Interviewer: What is the target?

Designer: A MarR family winged helix-turn-helix transcriptional regulator from Hyphomicrobiales, possibly just one domain of it. The site spans strands, nearby loops and a helix.

Interviewer: The target sequence is: MTEWLRMKNYEFNDDLYEAPGHLIRRLQQAAVSIFMAETATAGLDLTPVQFGALSMTRHHAGIDQVTLAGLIAYDKATIGEVVSRLVEKGLLVRKVSQVDRRSRELYITDKGLHLLQEIAPSVQRVQDQLLAVLSEGERVQFLDLLKKVTESVNDKSRAPLRAFDKRG

The 77-residue starting minibinder is: QKLSKKYKFDALVTILSYIKTMSKEKGYSNEEILEIVKEAFPSVDEKLIKSAFEYFKKNKDKFDNESIKEFAKEILK

In silico complex, binder last:
């Protein structure tokens, strides 16, 4: 073991291309691009955040917009625009809450449910393309490590993800 | 157009979830829930929606996320 291997470890702060934050940002940009290409090929006009909002609303009947923003880790202003577009497309119904009239409750429509079923193969192909270089075992390991890191720093996020308790 | 069995199952799971959440957690009346379900699922037969309400009524104490799928299967039998 030579001295120059030890000196390489001392330079880790200046190496942008080895920095996890930089790599994560590049990977996120690629994931969005692949998603948009796959949905365009399928003739579907849906962004990743619109898909996330639609999918999460399917699983959480009557969810309010603020809670939705937390569940998909996006800011309130972005979620407001996303929801308005989904309502315009007939994929969601938005209703004034009977409990808090400043709150809006969200419900997926049959058209929204059909779209989720229609886009499912495209979403699978996005995952396959993104991870194509990894073996099946490497994909499992990569996802486990990514979840571990993401969960450990969630409370430091500008828009933290809120986990749902499965107990009803 | 006639709904596939898969779509009917997925729609019914979603409708049962609406009934559970809106009734148990938000205190909405059956009439209020029906109005939203009919607006959200205009292509779903009203008889199917009524069956979902009857299953909820009969199984209120057991109505959780796991059993919703079982109830949807029973309704479509």
């Amino acid at each position: 073991m030579t001295e120059w291997l030890r000196m390489k470890n001392y330079e880790f702060n200046d190496d942008l291309y080895e920095a996890p934050g930089h790599l994560i940002r590049r990977l996120q940009q690629a994931a969005v691009s692949i998603f948009m290409a796959e949905t365009a090929t399928a003739g579907l006009d849906l962004t990743p955040v619109q898909f996330g909002a639609l999918s999460m609303t399917r699983h959480h009947a009557g969810i309010d917009q603020v809670t939705l923003a937390g569940l998909i880790a996006y800011d309130k202003a972005t979620i407001g625009e996303v929801v308005s577009r989904l309502v315009e497309k007939g994929l969601l119904v938005r209703k004034v809450s009977q409990v808090d009239r400043r709150s809006r409750e969200l419900y997926i429509t049959d058209k929204g449910l059909h779209l989720l079923q229609e886009i499912a193969p495209s979403v699978q192909r996005v995952q396959d393309q993104l991870l194509a270089v990894l073996s099946e075992g490497e994909r499992v390991q990569f996802l486990d490590l990514l979840k571990k890191v993401t969960e450990s720093v969630n409370d430091k996020s500008r828009a933290p993800l809120r986990a749902f308790d499965k107990r009803g | 157009q006639k709904l596939s069995k898969k779509y009917k199952f997925d729609a019914l799971v979603t409708i049962l979830s609406y009934i559970k959440t809106m009734s148990k957690e938000k205190g909405y009346s059956n009439e209020e829930i029906l109005e939203i379900v009919k607006e959200a699922f205009p292509s779903v037969d009203e008889k199917l929606i009524k069956s979902a309400f009857e299953y909820f009524k009969k199984n209120k104490d057991k109505f959780d996320n796991e059993s919703i799928k079982e109830f949807a299967k029973e309704i479509l039998k």

How do they meet?

Designer: The binder's first two helices and their following loops cover the target's Ala61 and Gly62, strand residues including Lys95, Glu105 and Tyr107, and the helix from Asp110 to Gln117. Every structure and outcome here is computed, with no experimental check.

Interviewer: Each candidate makes one swap in the parent sequence, the best binder so far. What about N65Y, in helix 4?

Designer: The binder's Asn65 has no lasting contact with the target. Predicted affinity is essentially unchanged, so the swap is not kept. Tyrosine finds no partner either.

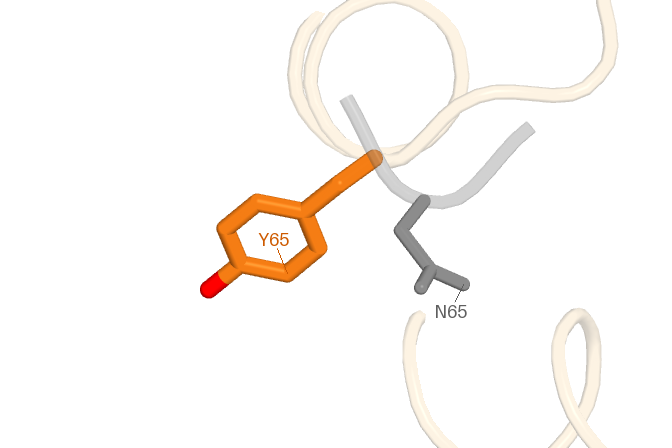
N65Y, with the old binder laid onto the new pose and no target residue near enough to draw; close-ups show old side chains gray, new ones orange and target residues blue. These views use one predicted model apiece and draw its polar contacts as dashes; only those that persist from model to model count as bonds in the text.

Interviewer: And E25K, in helix 1?

Designer: Glu25 only grazes the target's Gly168. The calculation disfavors the swap. Lys25 forms a salt bridge with the target's Glu105 and a hydrogen bond to the Gly62 backbone, but the binder's Lys26 loses its Gly62 bond and its close fit against both. The lysines probably compete for one spot.

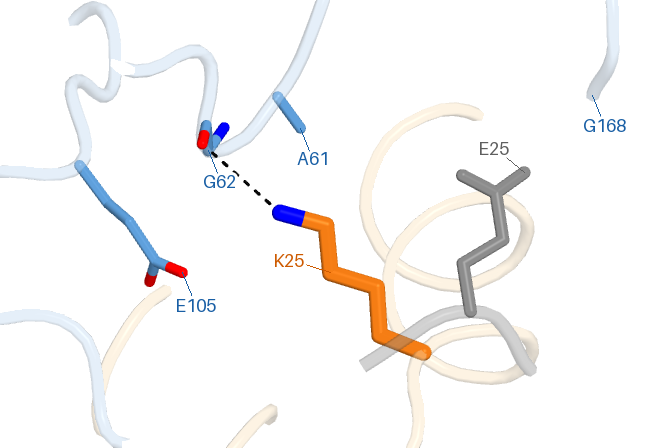
E25K with target residues Ala61, Gly62, Glu105 and Gly168.

Interviewer: What does Y28D do?

Designer: Tyr28, in the loop after helix 1, rests against the target's Gln98 and hydrogen-bonds to its backbone and to Glu105. Predicted affinity decreases sharply. No reliable binding arrangement emerges, plausibly because aspartate removes the ring and brings negative charge near Glu105.

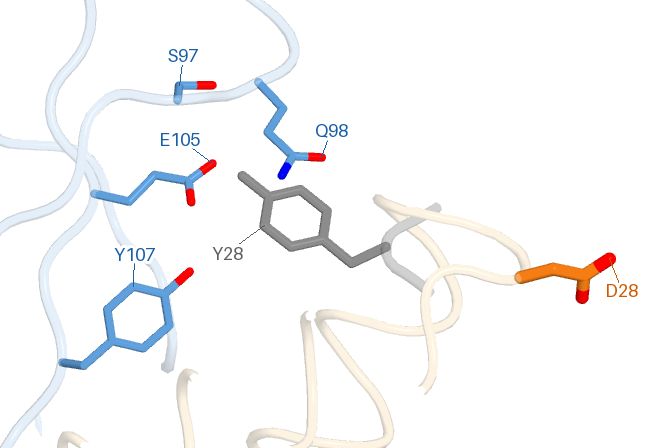
Y28D laid onto the earlier design's pose, with target residues Ser97, Gln98, Glu105 and Tyr107.

Interviewer: How about Y18N, in helix 1?

Designer: Tyr18 lies against the target's Ala61 and Tyr107 and hydrogen-bonds to the Ile108 backbone. Predicted affinity holds about level, and the parent sequence stays. Asparagine only skims those residues, and the binder's Tyr28 loses its bond to the Gln98 backbone. Perhaps tyrosine's bulk carries a cost that offsets its contacts.

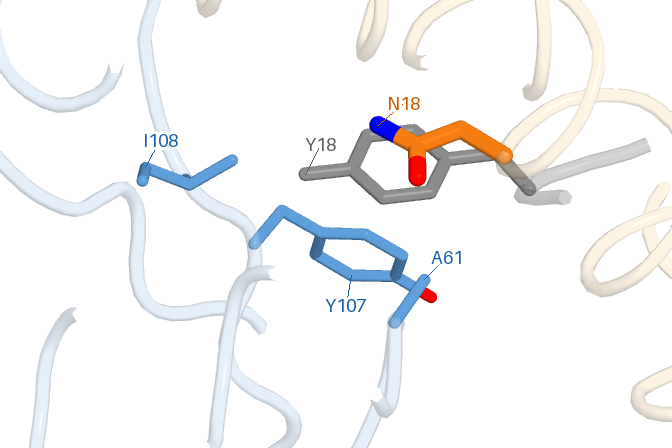
Y18N with target residues Ala61, Tyr107 and Ile108.

Interviewer: And Y18Q?

Designer: This replaces the same tyrosine, with its contacts to Ala61, Tyr107 and Ile108. Predicted affinity increases greatly, and this candidate becomes the parent sequence. Glutamine keeps all those contacts, including the backbone hydrogen bond. Elsewhere, the binder's Lys26 loses its salt bridge to Glu105, Tyr28 its bond to the Gln98 backbone, and Ile36 its contact with Tyr107. The contacts alone don't explain the gain; glutamine may offer reach that asparagine lacks without tyrosine's bulk.

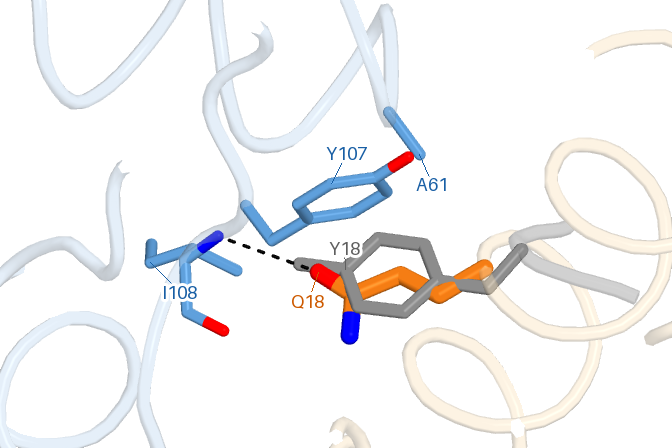
Y18Q with target residues Ala61, Tyr107 and Ile108.

Interviewer: What happens with S43E, in the loop after helix 2?

Designer: Ser43 hydrogen-bonds to the target's Asp110 through both backbone and side chain. The swap is strongly disfavored by the calculation, and Ser43 stays. The complex has no dependable predicted geometry. Glutamate likely fails because it trades a hydrogen-bond donor for a charge that repels Asp110.

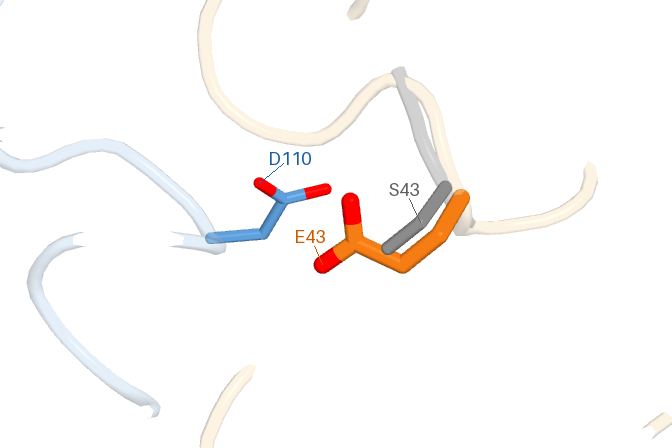
S43E laid onto the earlier design's pose, with target residue Asp110.

Interviewer: And F41G, in the same loop?

Designer: Phe41 sits against the target's Thr109 and Asp110. Predicted affinity decreases steeply. Glycine hardly reaches Asp110, and the binder's Pro42 loses contact with it too. New contacts from the binder's Thr14 to Leu113 and Tyr28 to Glu105 don't compensate. The ring probably both covers this surface and steadies the loop.

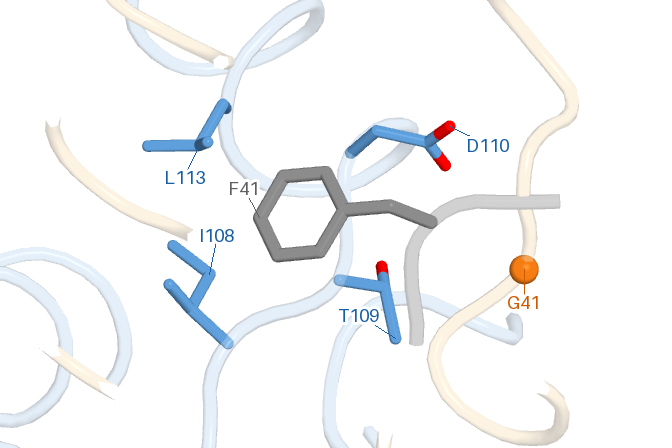
F41G with target residues Ile108, Thr109, Asp110 and Leu113.

Interviewer: How does K26S fare, in helix 1?

Designer: Lys26 lies along the target's Gly62 and Glu105, hydrogen-bonding to the Gly62 backbone. The calculation disfavors this candidate. Ser26 bonds to Glu105 and Tyr107, and backbone to backbone with Gln98. The binder's Thr21 and Tyr28 gain bonds to the target backbone, while its Glu32 loses one to Gln98. Lysine's reach to Gly62 and its positive charge near Glu105 seem to be worth more than the new bonds.

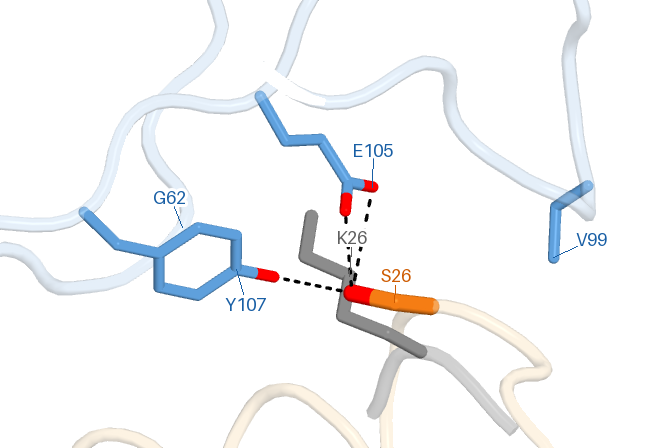
K26S with target residues Gly62, Val99, Glu105 and Tyr107.

Interviewer: What about Y28K?

Designer: In the current parent sequence, Tyr28 touches the target's Gln98 and hydrogen-bonds to Glu105. Predicted affinity decreases, so tyrosine remains. Lysine makes a salt bridge with Glu105, and the binder's Ile36 regains Tyr107, but this position's Gln98 contact disappears. Since both charges are disfavored here, the ring itself probably matters.

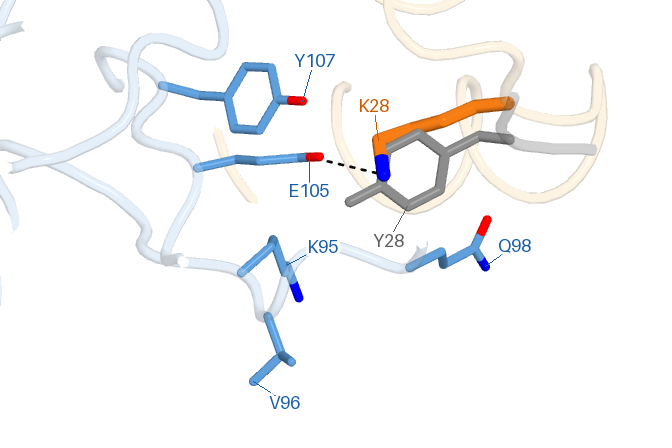
Y28K with target residues Lys95, Val96, Gln98, Glu105 and Tyr107.

Interviewer: And I36V, in helix 2?

Designer: Ile36 leans on the target's Lys95. This swap is disfavored by the calculation. Valine touches both Lys95 and Tyr107, and the binder's Lys26 and Tyr28 gain bonds to Gln98. However, its Tyr7 loses Gln117, Thr21 loses Ala61, and Glu32 loses its Gln98 bond. Removing one carbon may shift how the whole binder sits.

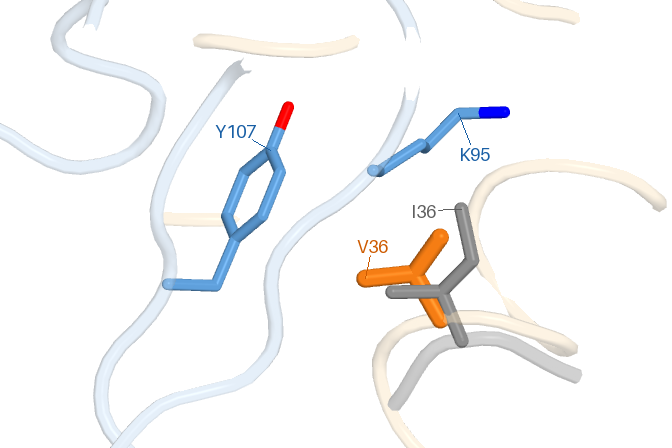
I36V with target residues Lys95 and Tyr107.

Interviewer: What does S67A do, in helix 4?

Designer: Ser67 has no persistent partner on the target. The calculation is indifferent, and the parent sequence stands. Alanine suits a helix, but it too stays clear of the interface.

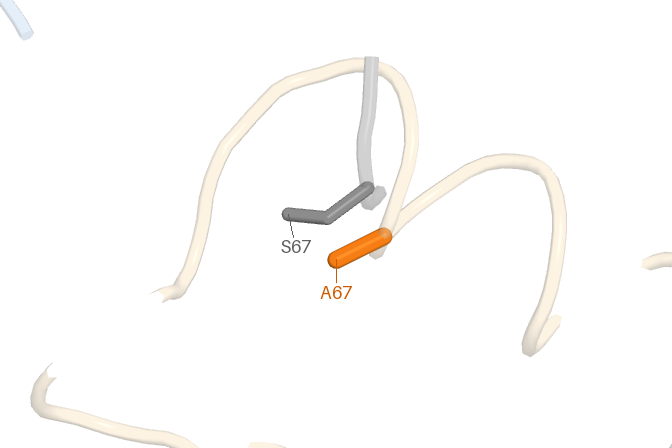
S67A, with no target residue near enough to draw.

Interviewer: And M22L, in helix 1?

Designer: Met22 rests on the target's Tyr107. Predicted affinity decreases by a wide margin. Leucine still touches that ring, but the binder's Gln18 loses both Tyr107 and its bond to Ile108, and Thr21 loses Ala61. Restoring the Lys26 salt bridge and the Ile36 contact with Tyr107 doesn't make up for it. Branched leucine may displace neighbors that flexible methionine accommodates.

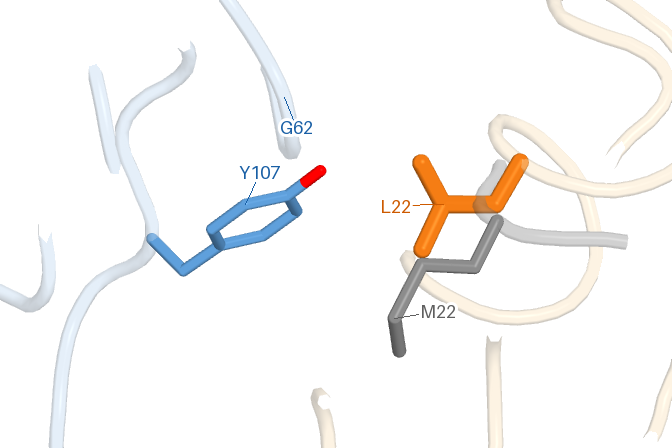
M22L with target residues Gly62 and Tyr107.

Interviewer: How about Y7F, also in helix 1?

Designer: Tyr7 lies against the target's Asp110, Leu113, His114 and Gln117, with a hydrogen bond to the Asp110 backbone. The calculation favors the swap, which joins Y18Q in the parent sequence. Phenylalanine loses the bond but keeps the other contacts, and the binder's Tyr28 settles against Glu105. The hydroxyl may cost more to strip of water than its bond repays.

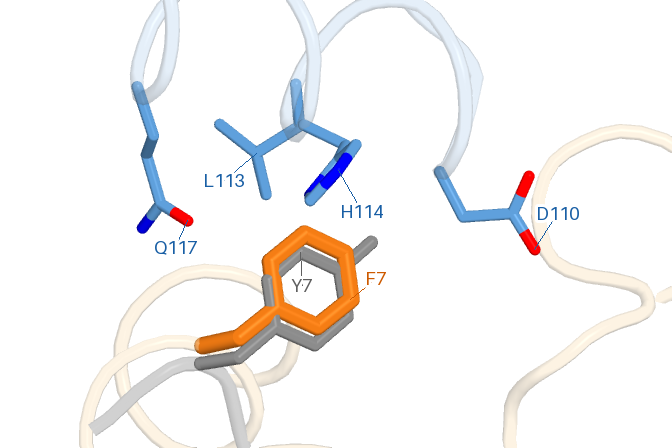
Y7F with target residues Asp110, Leu113, His114 and Gln117.

Interviewer: What happens with Q18A?

Designer: Gln18 touches the target's Ala61 and Tyr107 and bonds to the Ile108 backbone. Predicted affinity decreases, so glutamine stays. Alanine merely brushes Ala61. The binder's Thr21 loses Ala61, and its Lys26 and Tyr28 fit less closely against Glu105, although the Lys26 salt bridge returns. Like asparagine, alanine seems too short to span this spot.

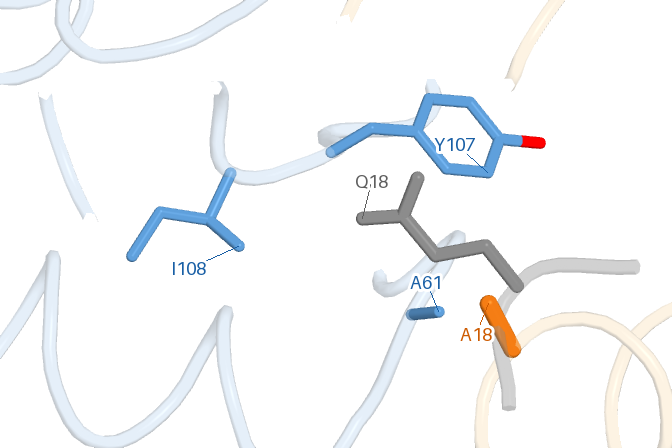
Q18A with target residues Ala61, Tyr107 and Ile108.

Interviewer: And K58Q, in helix 3?

Designer: Lys58 makes no sustained contact with the target. Predicted affinity scarcely moves, and the swap is left out. Glutamine makes none either, so this charge appears to matter little.

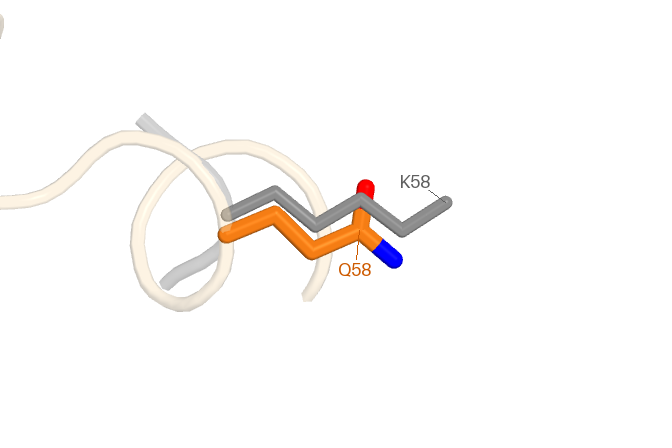
K58Q, with no target residue near enough to draw.

Interviewer: Which design is best overall?

Designer: The one carrying Y18Q and Y7F, with a confidently modelled interface and far higher predicted affinity than the start. Its sequence is: QKLSKKFKFDALVTILSQIKTMSKEKGYSNEEILEIVKEAFPSVDEKLIKSAFEYFKKNKDKFDNESIKEFAKEILK

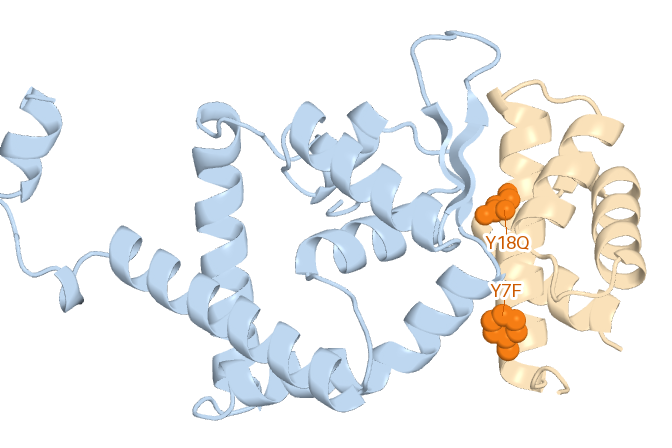
The final complex, with the target pale blue, the binder pale orange and the side chains that differ from the start as orange spheres.

Interviewer: What does this target want from a binder?

Designer: Around the target's Ala61, Tyr107 and Ile108, the predictions favor a slim side chain long enough to bond to the backbone, Gln18, beside a flexible Met22. Against the target's helix, they favor a plain aromatic ring, Phe7. Near Asp110 they prefer the bulk of Phe41 and a small donor, Ser43. Near Glu105 they favor the long, positive Lys26 and the ring of Tyr28, with Ile36 against the target's Lys95.

They disfavor acids facing Glu105 or Asp110, a second lysine at binder position 25, leucine at 22, and shortening 26, 36 or 41. A new salt bridge or hydrogen bond is no guarantee of higher predicted affinity when existing contacts give way, and the swaps away from the interface make little difference.